# Nanobody replacements against a Porphyromonas DUF4248 protein

The target is a DUF4248 domain-containing protein from Porphyromonas, or possibly one domain of it.

Target sequence: MLSTSDLRLLEEIKSWEPLKGDLSGIVPVKQVALQYYPDYHPQSASRALRMSIKSYPLLSHALSLVGWTSPKRNFTPRQTAVLAHYLGTP

Starting nanobody, numbered sequentially rather than by an antibody scheme: EVQLLESGGGLVQPGGSLRLSCAASGFTFEKYDMSWVRQAPGKGPEWVSGISYKGIIILYAASVKGRFTISRDNSKNTLYLQMNSLRAEDTAVYYCAREPRNIRDRGDNPRGQGTLVTVSS

Structure prediction before any mutation:
């Protein structure tokens, strides 16, 4: 069940810009992670990004509201907009 | 320079209350999510609570939910933690922390020197 504050956050997320260029559209977590951690091997980058999400509860919460949880292997544009808001663009 | 100054710690009996404050300066406080993190003797840091930059989203660790209340006053650049029903396991140094807005600054997440809370049984 969504709280009033969750509904307000969902409305704010509509104005946040998704990642662009090679990361536009539906994009693999590994591909996004490599942009955030360009010196890492793909598995290490994916692990590092997932740990960054896990260690930032407000980010994790916002991602869950827009349908992303840790087992998923892709991000939607709304989900990359959330990433960009909390972690900046790569 | 970013500065965070925690205060309000002290010695209390179990069941007691304390209110922690964190005075922020050197950055646009209202643009950043903020959190409280605590570190008990001999343990690693434990996230306690977080509050979004507008104060709309508030999250708590399971161990403190229902007992602690995080709040912020963006006009005073101050973060608060009201701690009620304190227990011995709440004994720790409490730090306020600014959450990053950029992953490149993640290793540079400012936090203060902390304020000691001791709950004596």
């Amino acid at each position: 069940m969504l709280s009033t504050s969750d509904l307000r956050l969902l409305e704010e997320i509509k104005s946040w810009e998704p990642l662009k260029g090679d990361l536009s559209g539906i994009v693999p977590v590994k591909q996004v992670a490599l942009q955030y951690y360009p010196d890492y091997h793909p598995q290490s980058a994916s692990r590092a990004l997932r740990m960054s999400i896990k260690s930032y509860p407000l980010l994790s919460h916002a991602l869950s509201l827009v349908g992303w949880t840790s087992p998923k292997r892709n991000f939607t544009p709304r989900q990359t907009a959330v990433l960009a808001h909390y972690l900046g663009t790569p | 320079e970013v500065q965070l100054l925690e205060s309000g710690g002290g010695l209390v009996q179990p069941g007691g209350s304390l209110r922690l404050s964190c005075a922020a300066s050197g950055f646009t406080f209202e643009k950043y999510d903020m959190s409280w993190v605590r570190q008990a003797p001999g343990k690693g840091p434990e996230w306690v609570s977080g509050i979004s930059y507008k104060g709309i989203i508030i999250l708590y660790a399971a161990s403190v939910k229902g007992r602690f209340t995080i709040s912020r006053d963006n006009s005073k650049n101050t973060l608060y933690l009201q701690m009620n029903s304190l227990r011995a396991e709440d004994t720790a140094v409490y730090y306020c922390a600014r959450e990053p807005r950029n992953i490149r600054d993640r290793g540079d997440n400012p936090r203060g020197q902390g304020t000691l809370v001791t709950v004596s049984s």

All structures and binding changes described here are computational predictions, not experimental observations.

## Mutant 1

Q: The binder's Ser52, in CDR2, only grazes target Leu58. What does p.Ser52Ile do?

A: It is predicted to be strongly deleterious, and the starting sequence remains the working design. The mutant cannot be placed reliably on the target, perhaps because a bulky, branched side chain does not fit here.

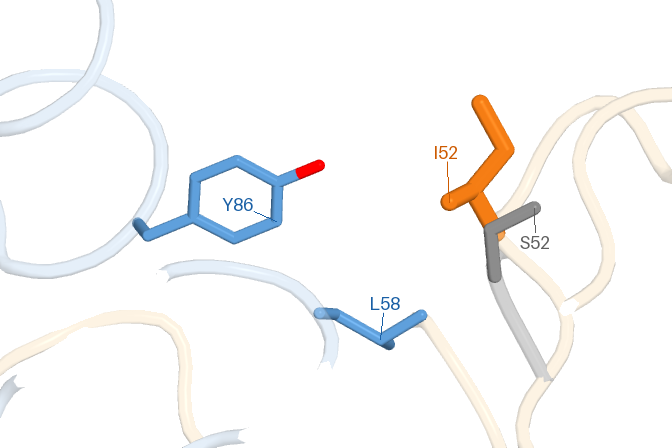
The p.Ser52Ile site with target Leu58 and Tyr86; close-ups show the old side chain in gray, the new in orange and target residues in blue. Throughout, dashed lines are the polar contacts of just the one model drawn; the text goes by what most predictions agree on, which may be fewer bonds.

## Mutant 2

Q: Binder Ile57, in CDR2, rests against target Ser5, Leu9 and Leu58. How does p.Ile57Asn fare?

A: The replacement is predicted to be neutral and is not kept. Asparagine retains only the Leu9 contact, suggesting that isoleucine's broader packing is dispensable.

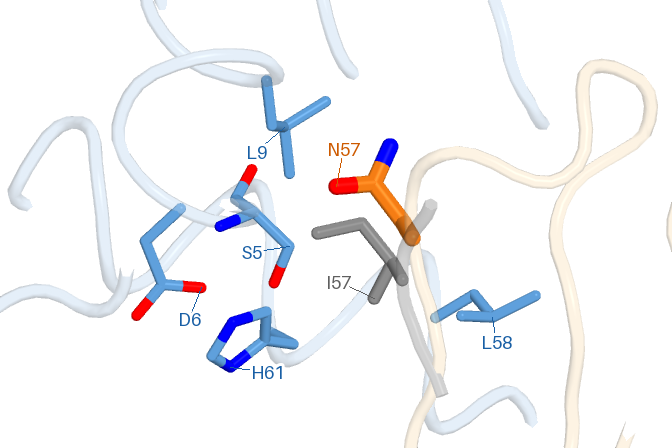
Replacement p.Ile57Asn with target Ser5, Leu9 and Leu58.

## Mutant 3

Q: In CDR3, binder Pro100 lies against target Tyr56 and hydrogen-bonds to it through the backbone. What follows from p.Pro100Ala?

A: Predicted to be beneficial, it enters the working design. Alanine only brushes target Tyr56 and Tyr86, but binder Arg106 now leans on Tyr56 and hydrogen-bonds to the backbone of target Ser55. Removing proline's rigid ring may let the loop settle better.

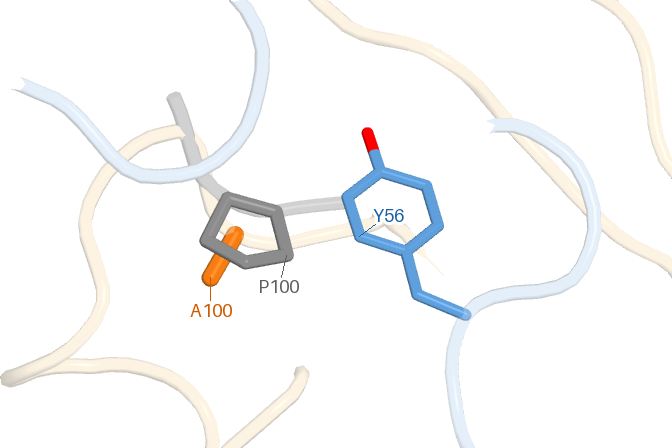
Replacement p.Pro100Ala with target Tyr56.

## Mutant 4

Q: Binder Gly50, in CDR2, makes marginal contact with target Leu58. What is the effect of p.Gly50Ile?

A: It is predicted to be deleterious, so glycine stays. Isoleucine reaches target Tyr56, Pro57 and Leu58, but binder Tyr53 loses its packing against target His85. The added bulk may displace the loop.

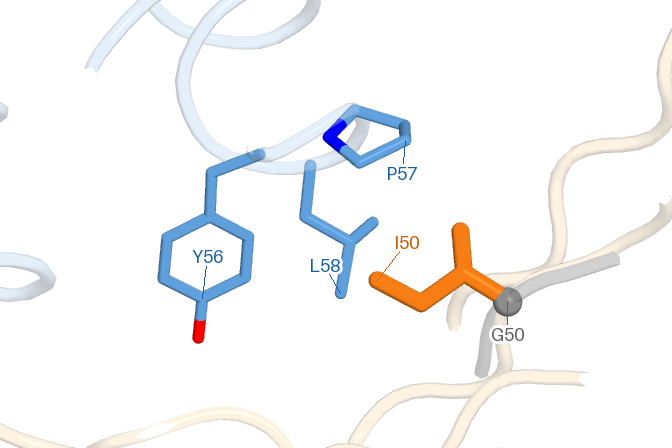
Replacement p.Gly50Ile with target Tyr56, Pro57 and Leu58.

## Mutant 5

Q: Binder Asn102, in CDR3, skims target Tyr86, Leu87 and Gly88. How does p.Asn102Val compare?

A: This mutant is predicted to be deleterious and is dropped. Valine only grazes Leu87, and such faint contacts do not explain the result.

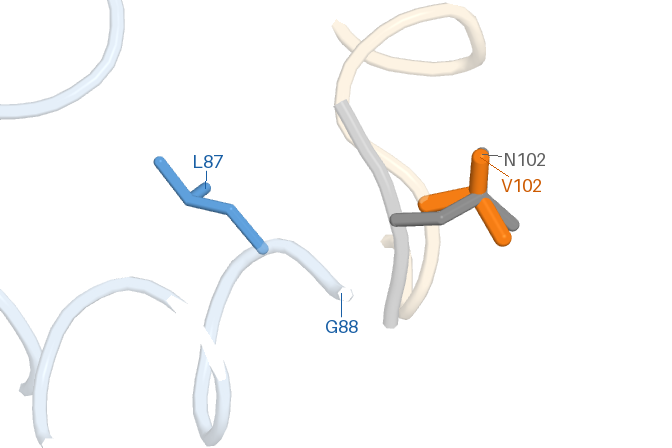
Replacement p.Asn102Val with target Leu87 and Gly88.

## Mutant 6

Q: Binder Lys54, in CDR2, forms a salt bridge with target Glu12. What happens with p.Lys54Glu?

A: The charge reversal is predicted to be neutral and is not adopted. Two negative charges now sit close together, and binder Tyr53 loses its contact with target His85. The salt bridge apparently contributes little overall.

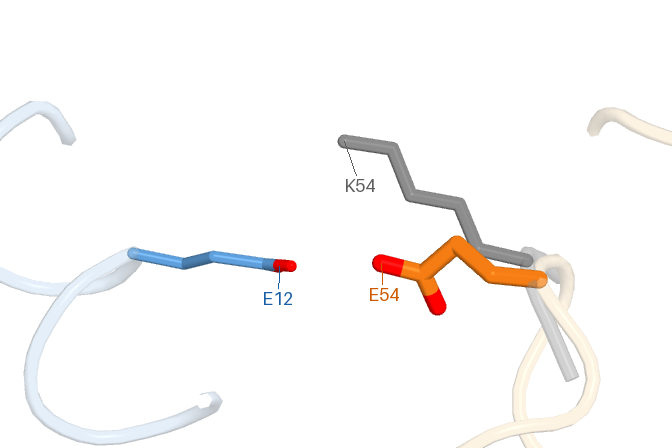
Replacement p.Lys54Glu with target Glu12.

## Mutant 7

Q: In CDR2, binder Ile56 touches target Arg8, while binder Leu59 nestles against target Pro57, Leu58 and His61. What do p.Ile56Asn and p.Leu59Trp do together?

A: The pair is predicted to be strongly deleterious and is discarded. Asn56 hydrogen-bonds to target Glu12, and backbone hydrogen bonds form with target Ser5 and Arg8. However, Trp59 misses Pro57, and binder Asp33, Tyr53 and Ile57 all lose some packing. Disrupted fit may outweigh the new bonds, though neither replacement can be blamed alone.

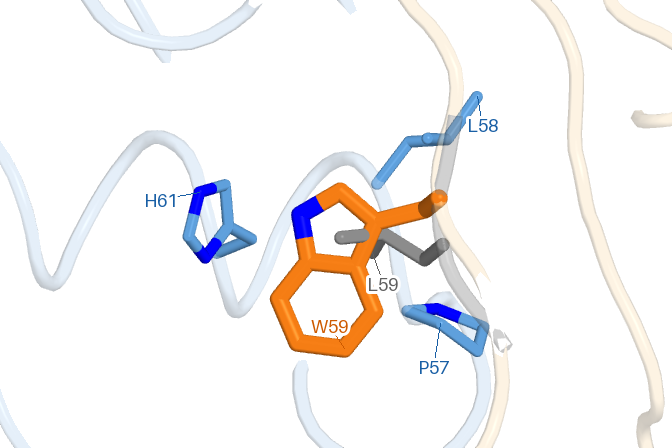
Replacement p.Leu59Trp with target Pro57, Leu58 and His61.

## Mutant 8

Q: Binder Asp33, in CDR1, hydrogen-bonds to target Tyr56 and lies against it and Leu58. Binder Leu59 meets target Pro57, Leu58 and His61. What about p.Asp33Asn with p.Leu59Ile?

A: The combination is predicted to be strongly deleterious, and neither is kept. Ile59 retains leucine's partners. Asn33 keeps the hydrogen bond but stops packing against Tyr56, and binder Ile57 loses target Leu58. The lost charge or the altered branching could be responsible.

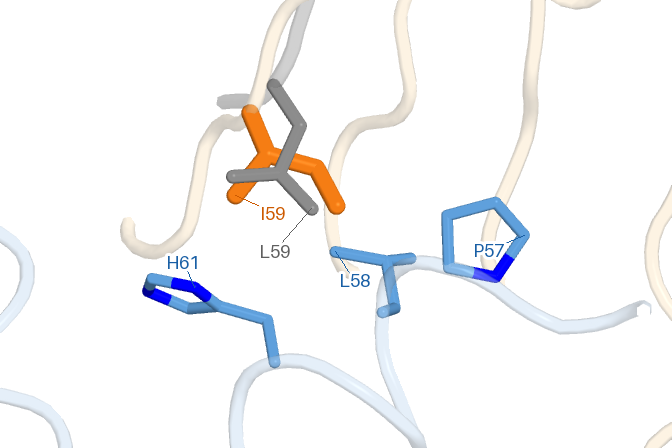
Replacement p.Leu59Ile with target Pro57, Leu58 and His61.

## Mutant 9

Q: Binder Ile103, in CDR3, sits against target Tyr36, Tyr37, Ser52 and Leu87, sharing a backbone hydrogen bond with Leu87. Binder Asp33 engages target Tyr56 and Leu58. How do p.Asp33Glu and p.Ile103Gln fare?

A: Together they are predicted to be strongly deleterious and are set aside. No dependable binding arrangement emerges. A longer acid may fit poorly, or polar glutamine may not suit the largely hydrophobic patch; the effects cannot be separated.

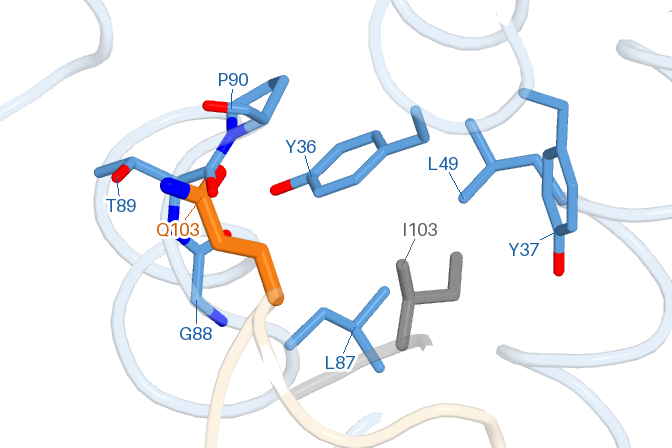
Replacement p.Ile103Gln, overlaid on the working design's pose, with target Tyr36, Tyr37 and Leu87.

## Mutant 10

Q: Binder Leu59 contacts target Pro57, Leu58 and His61. What does p.Leu59Asn do alone?

A: It is predicted to be strongly deleterious, so leucine remains. The mutant's placement is uncertain, but this isolated change suggests that the patch needs a nonpolar partner.

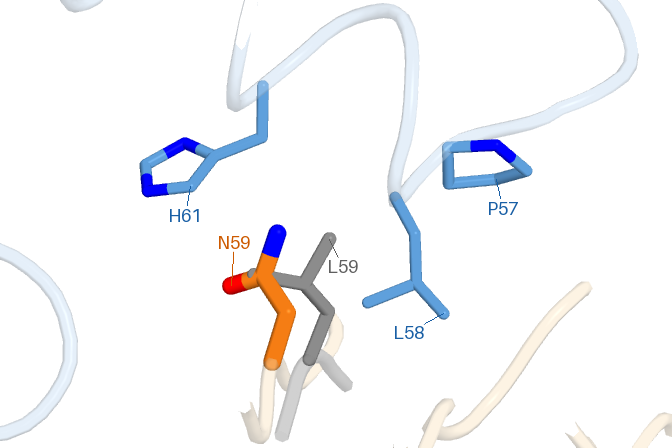
Replacement p.Leu59Asn with target Pro57, Leu58 and His61.

## Mutant 11

Q: Binder Lys54 pairs its charge with target Glu12. What comes of p.Lys54Arg?

A: The exchange is predicted to be neutral and is not carried forward. Arginine preserves the salt bridge and seems to add nothing.

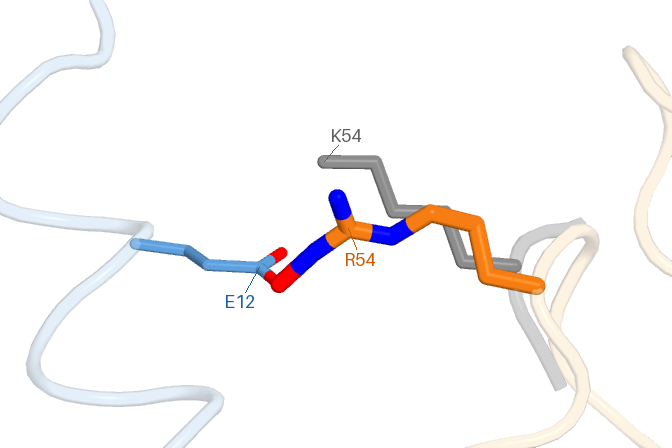
Replacement p.Lys54Arg with target Glu12.

## Mutant 12

Q: Binder Glu30, in CDR1, has no persistent target partner, while binder Ile57 touches target Ser5, Leu9 and Leu58. What is the effect of p.Glu30Ser with p.Ile57Thr?

A: The pair is predicted to be beneficial, and both join the working design. Ser30 also lacks a lasting contact, Thr57 keeps only Leu58, and binder Asp33 loses its packing against target Tyr56. These contacts do not explain the gain, and neither replacement can be credited alone.

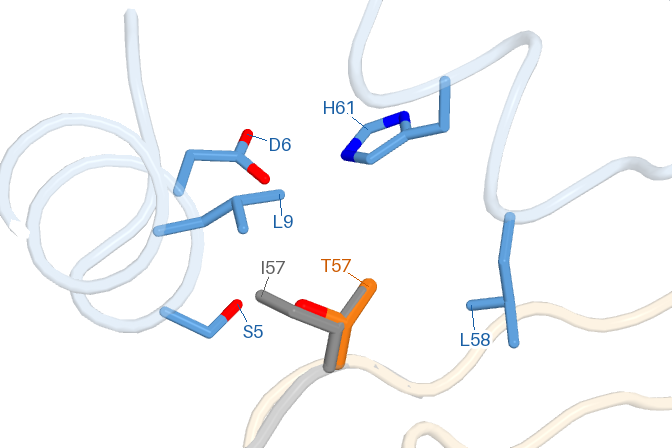
Replacement p.Ile57Thr with target Ser5, Leu9 and Leu58.

## Mutant 13

Q: In CDR2, binder Tyr53 rests on target His85, and binder Lys54 forms its salt bridge with target Glu12. How do p.Tyr53Trp and p.Lys54Asn perform?

A: They are predicted to be neutral together, leaving the working design unchanged. Trp53 scarcely reaches His85, while Asn54 hydrogen-bonds to Glu12. The effects may be small or may cancel.

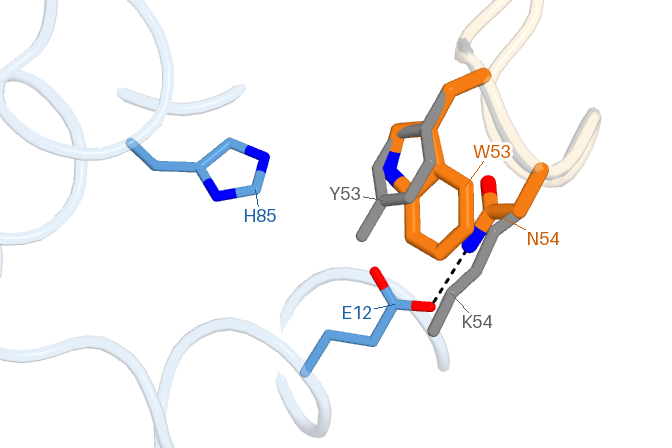
Replacements p.Tyr53Trp and p.Lys54Asn with target Glu12 and His85.

## Mutant 14

Q: Binder Arg101, in CDR3, shares a backbone-to-backbone hydrogen bond with target Gly88. What follows from p.Arg101Ser?

A: It is predicted to be deleterious, so arginine stays. Serine loses the bond and only brushes target Tyr86, Leu87 and Gly88. The arginine side chain may help hold the backbone in position.

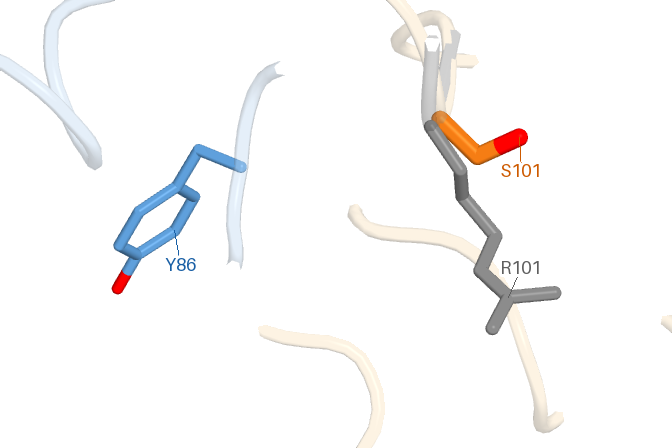
Replacement p.Arg101Ser with target Tyr86.

## Mutant 15

Q: Binder Lys54 still pairs with target Glu12. What does p.Lys54Asn do by itself?

A: It is predicted to be beneficial and joins the working design. Asn54 hydrogen-bonds to Glu12, and now binder Tyr53 does too. A short, uncharged side chain may give tyrosine access that lysine, arginine and glutamate do not. In mutant 13, tryptophan, which lacks tyrosine's hydroxyl, apparently cancels this benefit.

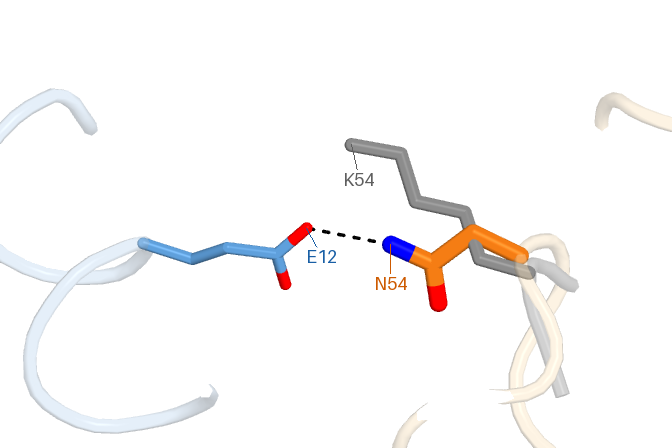
Replacement p.Lys54Asn with target Glu12.

## Mutant 16

Q: Binder Arg104, in CDR3, lightly contacts target Tyr36 and Pro38. How does p.Arg104Asn fare?

A: Predicted to be neutral, it is not kept. Asparagine only grazes Tyr36, consistent with a peripheral position. Binder Tyr53 also loses its hydrogen bond to target Glu12, so that bond alone may not explain mutant 15.

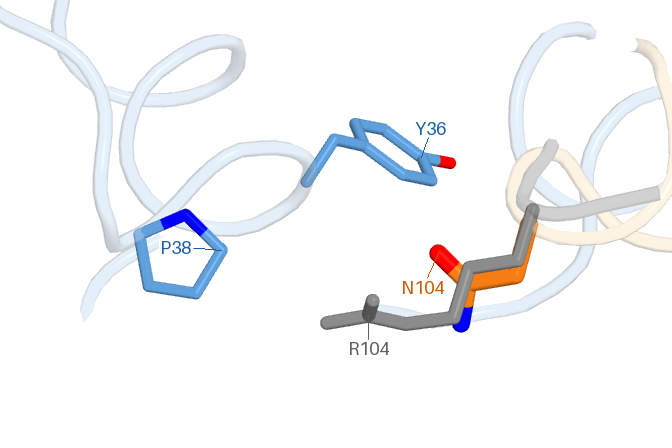
Replacement p.Arg104Asn with target Tyr36 and Pro38.

## What the target wants

The best design in the series is mutant 15, carrying p.Glu30Ser, p.Lys54Asn, p.Ile57Thr and p.Pro100Ala. It is predicted to be far better than the start, with a confidently modelled interface.

Final sequence: EVQLLESGGGLVQPGGSLRLSCAASGFTFSKYDMSWVRQAPGKGPEWVSGISYNGITILYAASVKGRFTISRDNSKNTLYLQMNSLRAEDTAVYYCAREARNIRDRGDNPRGQGTLVTVSS

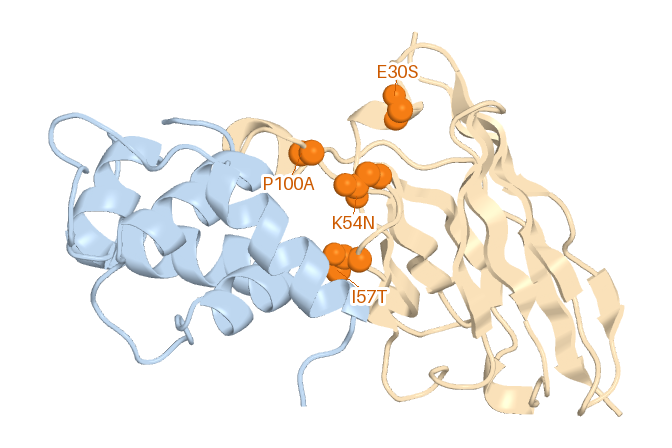
The final complex, with the target pale blue, the binder pale orange and side chains that differ from the start as orange spheres.

The predictions favor a close fit around target Tyr56, Pro57 and Leu58, supplied by binder Asp33, Trp47, Thr57, Leu59, Glu99 and Arg106. The clearest preference among these is nonpolar leucine at 59, while 57 tolerates polar residues. Binder Ile103 covers the patch around target Tyr36, Tyr37 and Leu87, and binder Arg101 holds the backbone of target Gly88. A short acid at binder position 33 and a hydrophobic residue at 103 look preferable, though both are changed only in pairs.

Elsewhere on the binder, the predictions favor small residues at 50 and 52, alanine over proline at 100, and hydrogen-bonding Tyr53 and Asn54 facing target Glu12, where no salt bridge seems necessary. They disfavor bulky isoleucine at 50 or 52, asparagine at 59, serine at 101 and valine at 102.